# Side-chain recognition between a helical minibinder and CheW

The target, the chemotaxis coupling protein CheW from Bacillota: MADNRNEEQAVVFYLREQTYGIDIDSVLEIIRMESIVQVPGTPHFIEGIINLRGRIVPVMDLARWFGLEASEITSSSRIIIVEAGESTVGMIVDSVSEVLRFPVSCIEPPPPMIGNMEFIRGVALFDQRMIILLELARVLREEEKTALDQLDMNALKSYV

The starting design, a 72-residue minibinder: NKISESFKKIIKDFLEFAKKEEERGENSPHLLGIMYFVLYLIRKRFEEKGIDPELLEIFKEIYELYMKLKNQ

Computed backbone of the complex, before any changes:
Amino acid sequence: MADNRNEEQAVVFYLREQTYGIDIDSVLEIIRMESIVQVPGTPHFIEGIINLRGRIVPVMDLARWFGLEASEITSSSRIIIVEAGESTVGMIVDSVSEVLRFPVSCIEPPPPMIGNMEFIRGVALFDQRMIILLELARVLREEEKTALDQLDMNALKSYV
Amino acid sequence: NKISESFKKIIKDFLEFAKKEEERGENSPHLLGIMYFVLYLIRKRFEEKGIDPELLEIFKEIYELYMKLKNQ
Repeated sequence: MADNRNEEQAVVFYLREQTYGIDIDSVLEIIRMESIVQVPGTPHFIEGIINLRGRIVPVMDLARWFGLEASEITSSSRIIIVEAGESTVGMIVDSVSEVLRFPVSCIEPPPPMIGNMEFIRGVALFDQRMIILLELARVLREEEKTALDQLDMNALKSYV
Repeated sequence: NKISESFKKIIKDFLEFAKKEEERGENSPHLLGIMYFVLYLIRKRFEEKGIDPELLEIFKEIYELYMKLKNQ
């Protein structure tokens, strides 16, 4: 079962009314919204940082990163804690639907194109849904990773 | 060998989503990228299984919307 190379497992979540998926192996945990400490001078898609059991984790608003207006934070909102390369980051999403297992044959690769589709690994067409599979290594660019790594220490001190 | 009803439902749902985003003034590279991907998927189905008249009308709607947003 676990050795079936013809299947994939994804954490499925919503942003606005569109369905997305990320490889379950990249997900460390999924938490409810917590108090986020805003850090001055970060890009507008960075909401700030959280204290996750003594670990400081930066949190991005995925909708704003995509160039969308941020959705209202509700009781359904979640932070998905992921590994993106060597970085750990939280991603705010509108809700988390499920962990879904589906055949790799349901995944349509992106067309050959260059540019603003680097964050899309493909699209899964499964169970009458279109699930946009994200490439986490491409969601954060080098400039954005650098900004997260250089958080203002004075703002951190005021968090207490 | 016909285009499945499941696929057509997916594309119909996407068209409604895209219309709502356009009404909200959305013009992000993200939305354009997804729309391009959807148009590509439909073209693949037409090549593999032939043209479905219902899906062709939906394709035209998505294409017109894509071109409108791309040219802003």

The site on CheW combined hydrophobic strand residues, including Val123, Leu125 and Met130, with a loop carrying Glu108 and a run of prolines. Its Glu17, Gln18, Tyr20 and Phe66 formed a flank of mixed polarity. The binder faced this surface with helices 1 and 2.

All structures and effects on binding were predicted by a model, and none was measured in an assay. Each round mutated the working design, the best variant so far, and mutations were carried forward only where stated.

## The target's Gln128 and Glu108 regions

Round 1 made p.Ser6Leu in helix 1, where the serine grazed the target's Gln128. The variant ranked lower than the starting design. Leucine rested against Gln128, but the binder's Arg45 lost its salt bridge to the target's Glu108, a loss that may have outweighed the added packing.

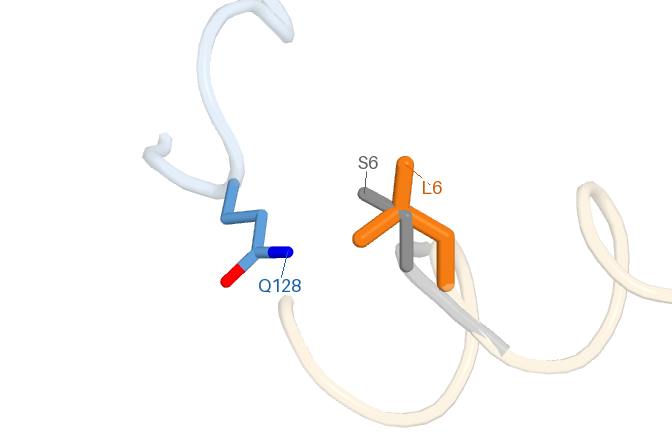
The p.Ser6Leu mutation beside the target's Gln128, with the old side chain gray, the new one orange and the target blue. These views use one predicted model apiece and draw its polar contacts as dashes; only those that persist from model to model count as bonds in the text.

In round 2, p.Arg45Val replaced the helix 2 arginine that paired with the target's Glu108. This was predicted to diminish binding. The binder could not be placed reliably, so the loss of charge pairing remained only a plausible explanation.

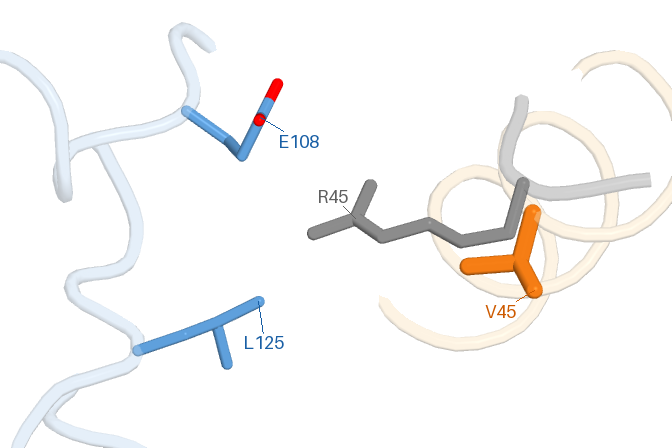
The p.Arg45Val mutation with the target's Glu108 and Leu125.

Round 3 introduced p.Ile10Val in helix 1, where isoleucine lay against the target's Leu125, Gln128, Arg129 and Met130. The ranking was essentially unchanged. Valine no longer reached Leu125 but kept the other partners, suggesting that the missing carbon contributed little.

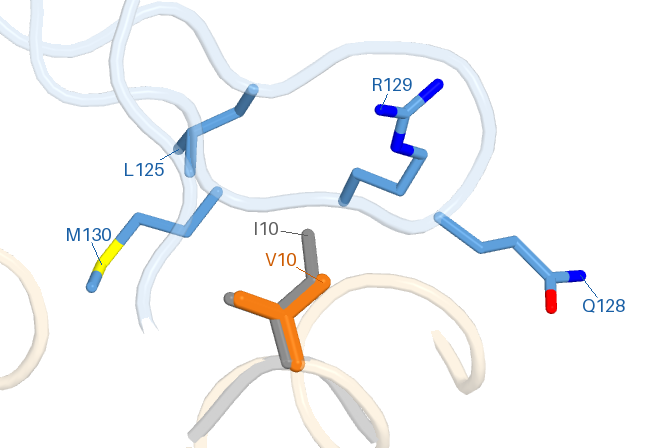
The p.Ile10Val mutation among the target's Leu125, Gln128, Arg129 and Met130.

## Helix 2 and the proline loop

Round 4 tested p.Phe37Val. The binder's phenylalanine sat between the target's loop from Glu108 to Pro111 and its Met117, Ile120, Gly122 and Val123. The mutant ranked lower. Valine reached only Pro111 and Met117 and probably left the pocket underfilled, even though the binder's Leu41 now touched the target's Val123.

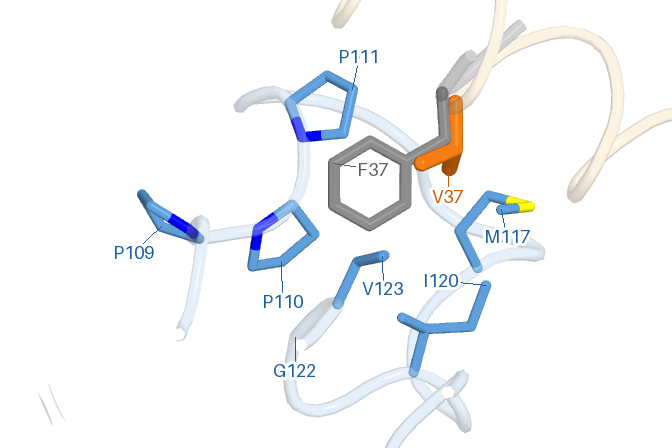
The p.Phe37Val mutation with target residues including Pro111, Met117 and Val123.

Round 5 placed p.Phe37Tyr in the same pocket, adding a hydroxyl to the ring. It was predicted to boost binding greatly and entered the working design. Tyrosine kept most of the ring packing and hydrogen-bonded to the target's backbone at Glu108, Pro109 and Val123, while the binder's Tyr40 gained contact with the target's Pro112. The pocket apparently suited a side chain that both filled it and satisfied the polar backbone groups lining it.

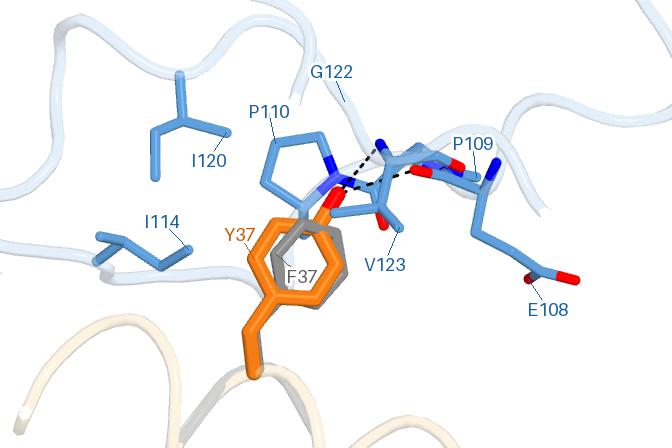
The p.Phe37Tyr mutation with target residues including Glu108, Pro109 and Val123.

Round 6 combined p.Pro29Gly, p.Leu41Tyr and p.Arg45Tyr in helix 2. The proline had brushed the target's Asn116, while the leucine packed against its Glu108 and the arginine paired with that charge. The combination ranked far lower, and no dependable bound arrangement emerged. A looser helix start, crowding or the lost charge could each have contributed.

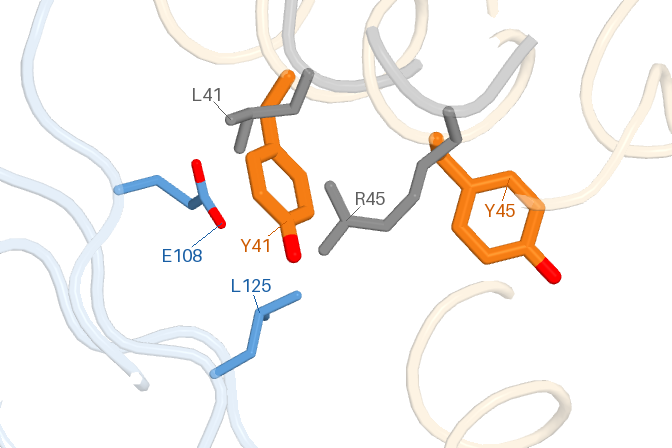
The p.Leu41Tyr and p.Arg45Tyr mutations with the target's Glu108 and Leu125.

## Helix 1 and the polar flank

Round 7 brought together p.Phe17Tyr, p.Glu21Ile and p.Lys44Arg. The phenylalanine had lain against the target's Glu17 and Gln18, and the glutamate and lysine had formed salt bridges with its Arg16 and Glu108, respectively. Together the mutations were predicted to diminish binding. Tyrosine kept the ring's partners, but isoleucine only skimmed the target's Leu68 and arginine found no lasting partner. The lost salt bridges were a likely cause, although no mutation was tested alone.

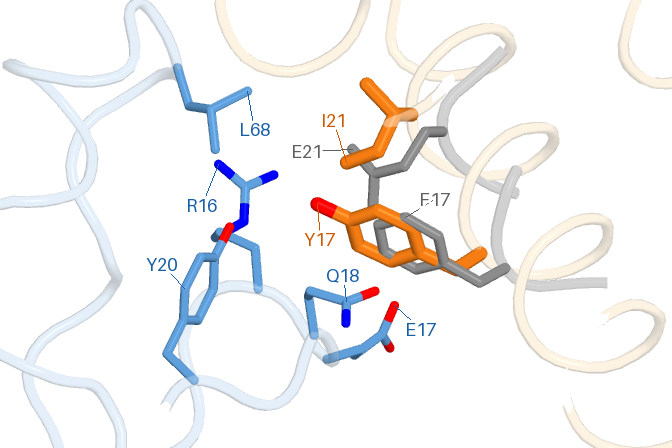
The p.Phe17Tyr and p.Glu21Ile mutations near the target's Arg16, Glu17, Gln18 and Leu68.

Round 8 joined p.Phe14Tyr and p.Phe17Ile in helix 1 with p.Leu31Asn in helix 2. The binder's Phe14 had touched the target's Met130, its Phe17 had touched the target's Glu17 and Gln18, and the leucine had no persistent partner. The variant ranked higher and became the working design.

Tyrosine retained Met130, isoleucine retained Glu17, and asparagine grazed the target's Leu68. The binder's Glu21 traded its salt bridge to the target's Arg16 for a hydrogen bond to Gln18. The target's Glu17 gained packing from the binder's Lys20 and a salt bridge from its Arg24. A smaller residue at position 17 may have let these polar neighbors settle, but the gain could be credited only to the whole set.

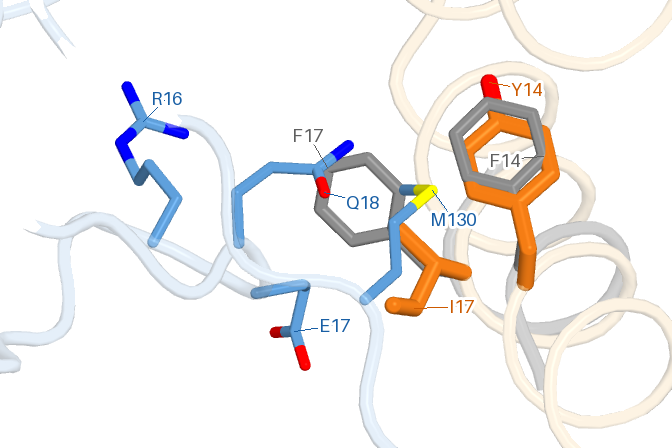
The p.Phe17Ile and p.Phe14Tyr mutations with the target's Arg16, Glu17, Gln18 and Met130.

## The rim of the proline loop

In round 9, p.Leu41His replaced the helix 2 leucine resting on the target's Glu108. The mutation was predicted to diminish binding sharply. Histidine hydrogen-bonded to the target's Glu108 and Pro109 backbone, but the binder's Lys44 lost its salt bridge to Glu108. The new bonds perhaps failed to repay that loss and the cost of stripping water from a polar ring.

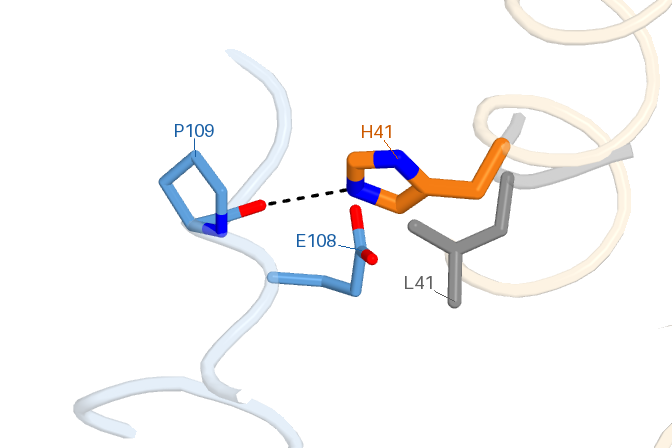
The p.Leu41His mutation beside the target's Glu108 and Pro109.

Round 10 made p.Tyr40Ile, replacing a ring that covered the target's Pro111 and Pro112. This variant ranked lower. Isoleucine held no stable contact with CheW, consistent with losing the favorable stacking that aromatic faces offer to proline rings.

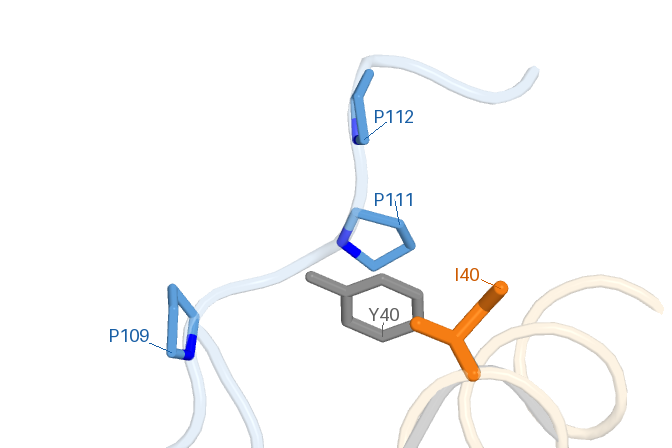
The p.Tyr40Ile mutation with the target's Pro109, Pro111 and Pro112.

## The Gln128 and Tyr20 patches, and the helix behind

Round 11 tested p.Asp13Val in helix 1, where aspartate made only glancing contact with the target's Gln128. Predicted binding stayed about level. Valine did not engage the target consistently, so this position probably mattered little to recognition.

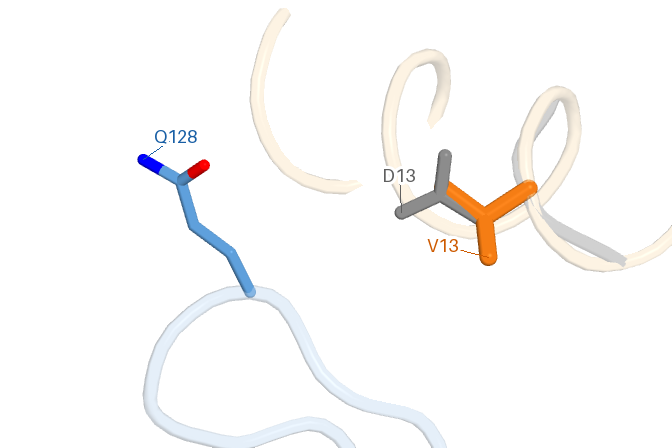
The p.Asp13Val mutation near the target's Gln128.

Round 12 introduced p.His30Glu in helix 2. Histidine had hydrogen-bonded to the target's Tyr20 and nestled among that ring, Phe66 and Phe119. The mutation was predicted to diminish binding. Glutamate still touched both phenylalanines but lost Tyr20 altogether, and its charge was probably ill suited to these aromatic surroundings.

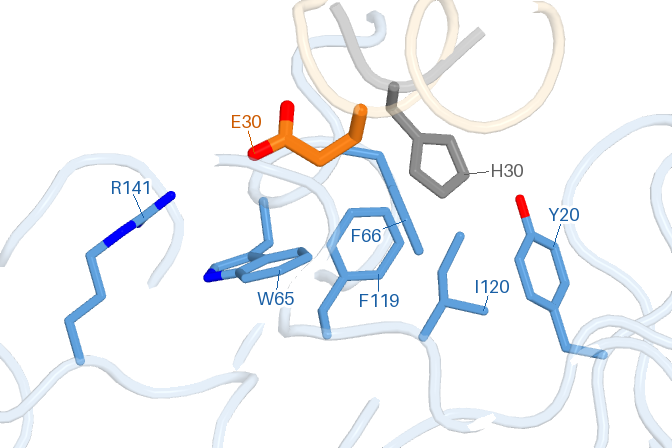
The p.His30Glu mutation with target residues including Tyr20, Phe66 and Phe119.

In round 13, p.Ile10Leu reshaped the side chain that met the target's Leu125, Gln128, Arg129 and Met130. It ranked lower than the working design. Leucine kept all but Met130, and some contacts elsewhere lapsed, including that of the binder's Lys9 with the target's Gln128. Since valine had preserved Met130 and was tolerated, branching close to the backbone seemed to suit this spot.

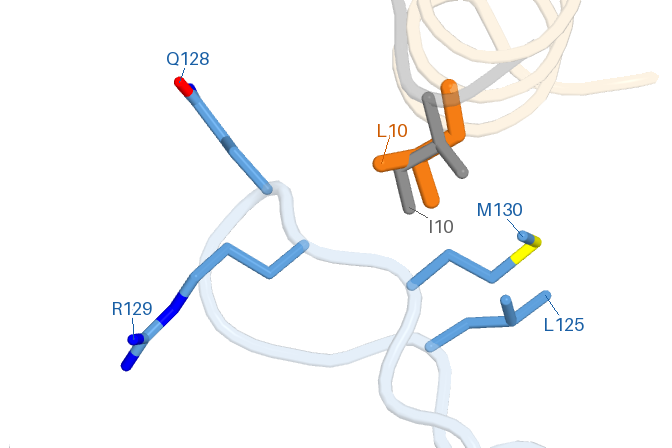
The p.Ile10Leu mutation among the target's Leu125, Gln128, Arg129 and Met130.

Round 14 made p.Phe59Tyr in helix 3, where phenylalanine had no sustained contact with CheW. The mutation was predicted to boost binding and joined the working design. Tyrosine also stayed clear of the target, and the binder's Pro29 lost its packing against the target's Asn116. The contacts did not explain the gain, though an effect on the binder's own fold was possible.

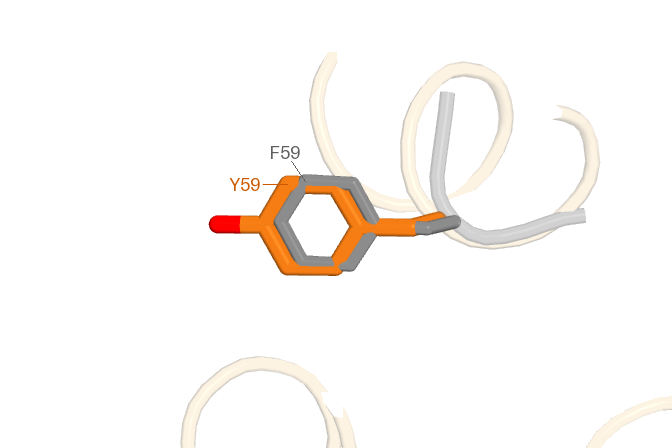
The p.Phe59Tyr mutation, with no target residue near enough to be drawn.

Round 15 tested p.His30Ile, again replacing the histidine that bonded to the target's Tyr20 and touched its Phe66 and Phe119. The variant ranked about level and was not retained. Isoleucine fitted against the target's Tyr20, Phe66, Leu68 and Met117. Nonpolar packing apparently made up for the hydrogen bond, as charged glutamate had not.

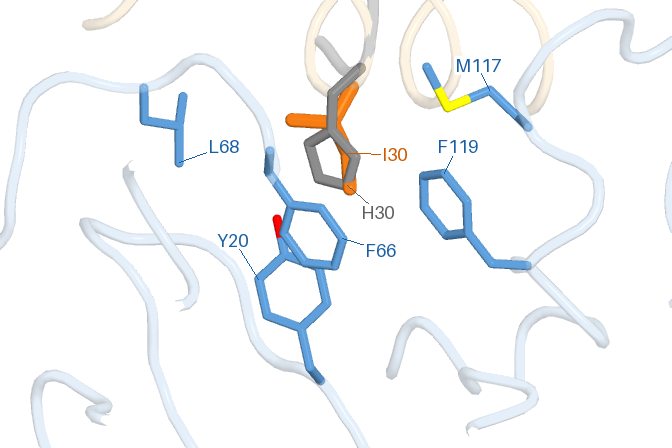
The p.His30Ile mutation amid the target's Tyr20, Phe66, Leu68, Met117 and Phe119.

## Helix 2 between the prolines and Met130

In round 16, p.Tyr40Glu replaced the ring lying on the target's Pro111. This was predicted to diminish binding. Glutamate still reached Pro111, but a flexible, charged chain was probably a poor substitute for a broad aromatic face, in keeping with the isoleucine result at this position.

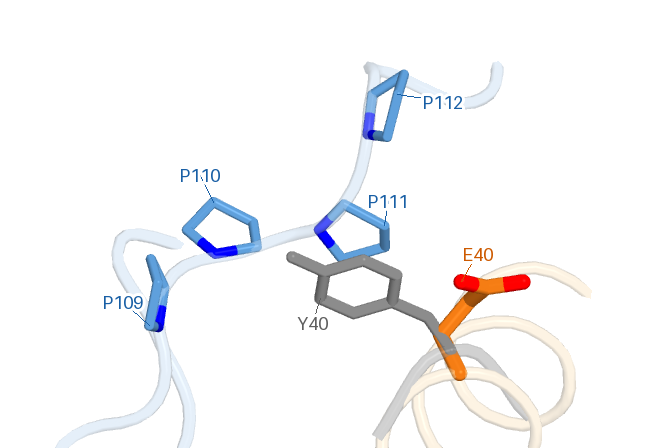
The p.Tyr40Glu mutation alongside the target's Pro109 to Pro112.

Round 17 combined p.Pro29Ala, p.Tyr40Asn and p.Leu41Ile. The proline had lightly touched the target's Asn116 and Met117, while the tyrosine rested on its Pro111 and the leucine on its Glu108. The set ranked lower. Alanine had no regular partner, asparagine kept Pro111, and isoleucine kept Glu108 while adding the target's Val123. Losing the ring at position 40 fitted earlier results, but its share could not be separated.

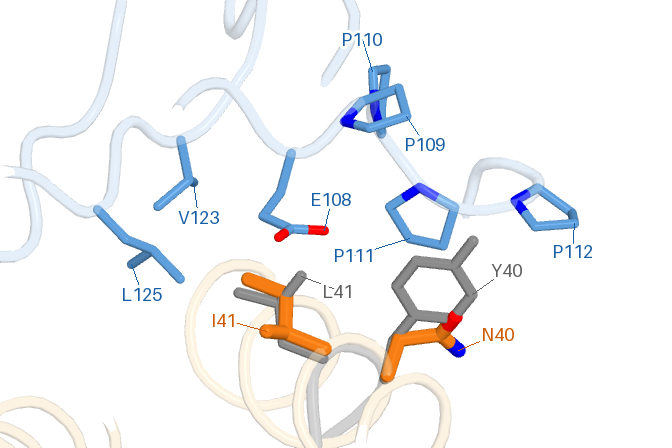
The p.Leu41Ile and p.Tyr40Asn mutations with target residues including Glu108, Pro111 and Val123.

Round 18 made p.Val38Ala, shortening a helix 2 side chain that met the target's Met130. The mutant ranked lower. Alanine made no lasting contact and likely left a gap in the hydrophobic packing over the methionine.

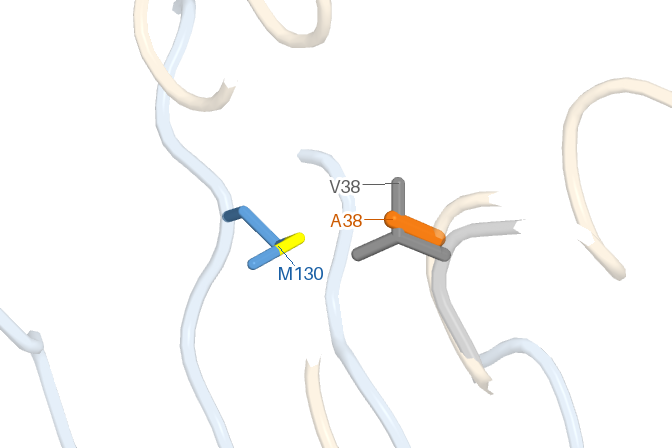
The p.Val38Ala mutation beside the target's Met130.

## The interface as a whole

The best design was the working design from round 14, which ranked far higher than the start. It carried p.Phe14Tyr, p.Phe17Ile, p.Leu31Asn, p.Phe37Tyr and p.Phe59Tyr, and its interface was predicted with confidence.

Its sequence: NKISESFKKIIKDYLEIAKKEEERGENSPHNLGIMYYVLYLIRKRFEEKGIDPELLEIYKEIYELYMKLKNQ

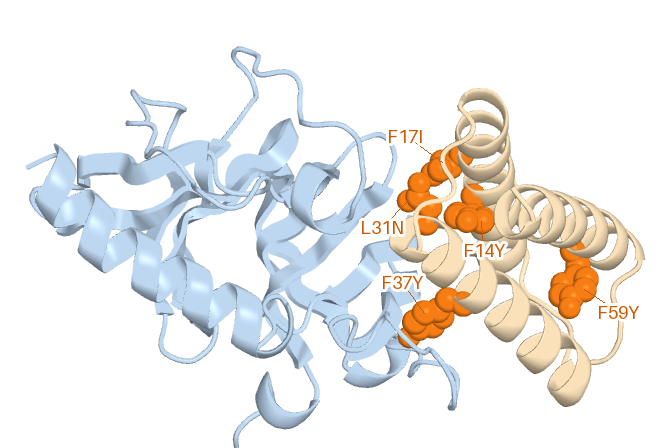
The whole complex, with CheW pale blue, the binder pale orange and side chains differing from the start as orange spheres.

Above all, the predictions favored tyrosine at binder position 37, filling the pocket beside the proline loop and bonding to the target's backbone. Around it they favored an aromatic ring at 40, leucine at 41, and Lys44 and Arg45 facing the target's Glu108. The target's Met130 was best covered by isoleucine or valine at binder position 10 and valine at 38, while position 30 accepted histidine or isoleucine. The binder's Tyr14, Ile17 and Asn31 were favored as a group, and its Tyr59 for reasons the contacts left open.

The predictions disfavored smaller side chains at binder positions 37 and 38, glutamate at 30 or 40, leucine at 10 and histidine at 41. New contacts also tended not to pay when they came at the expense of a salt bridge to the target's Glu108.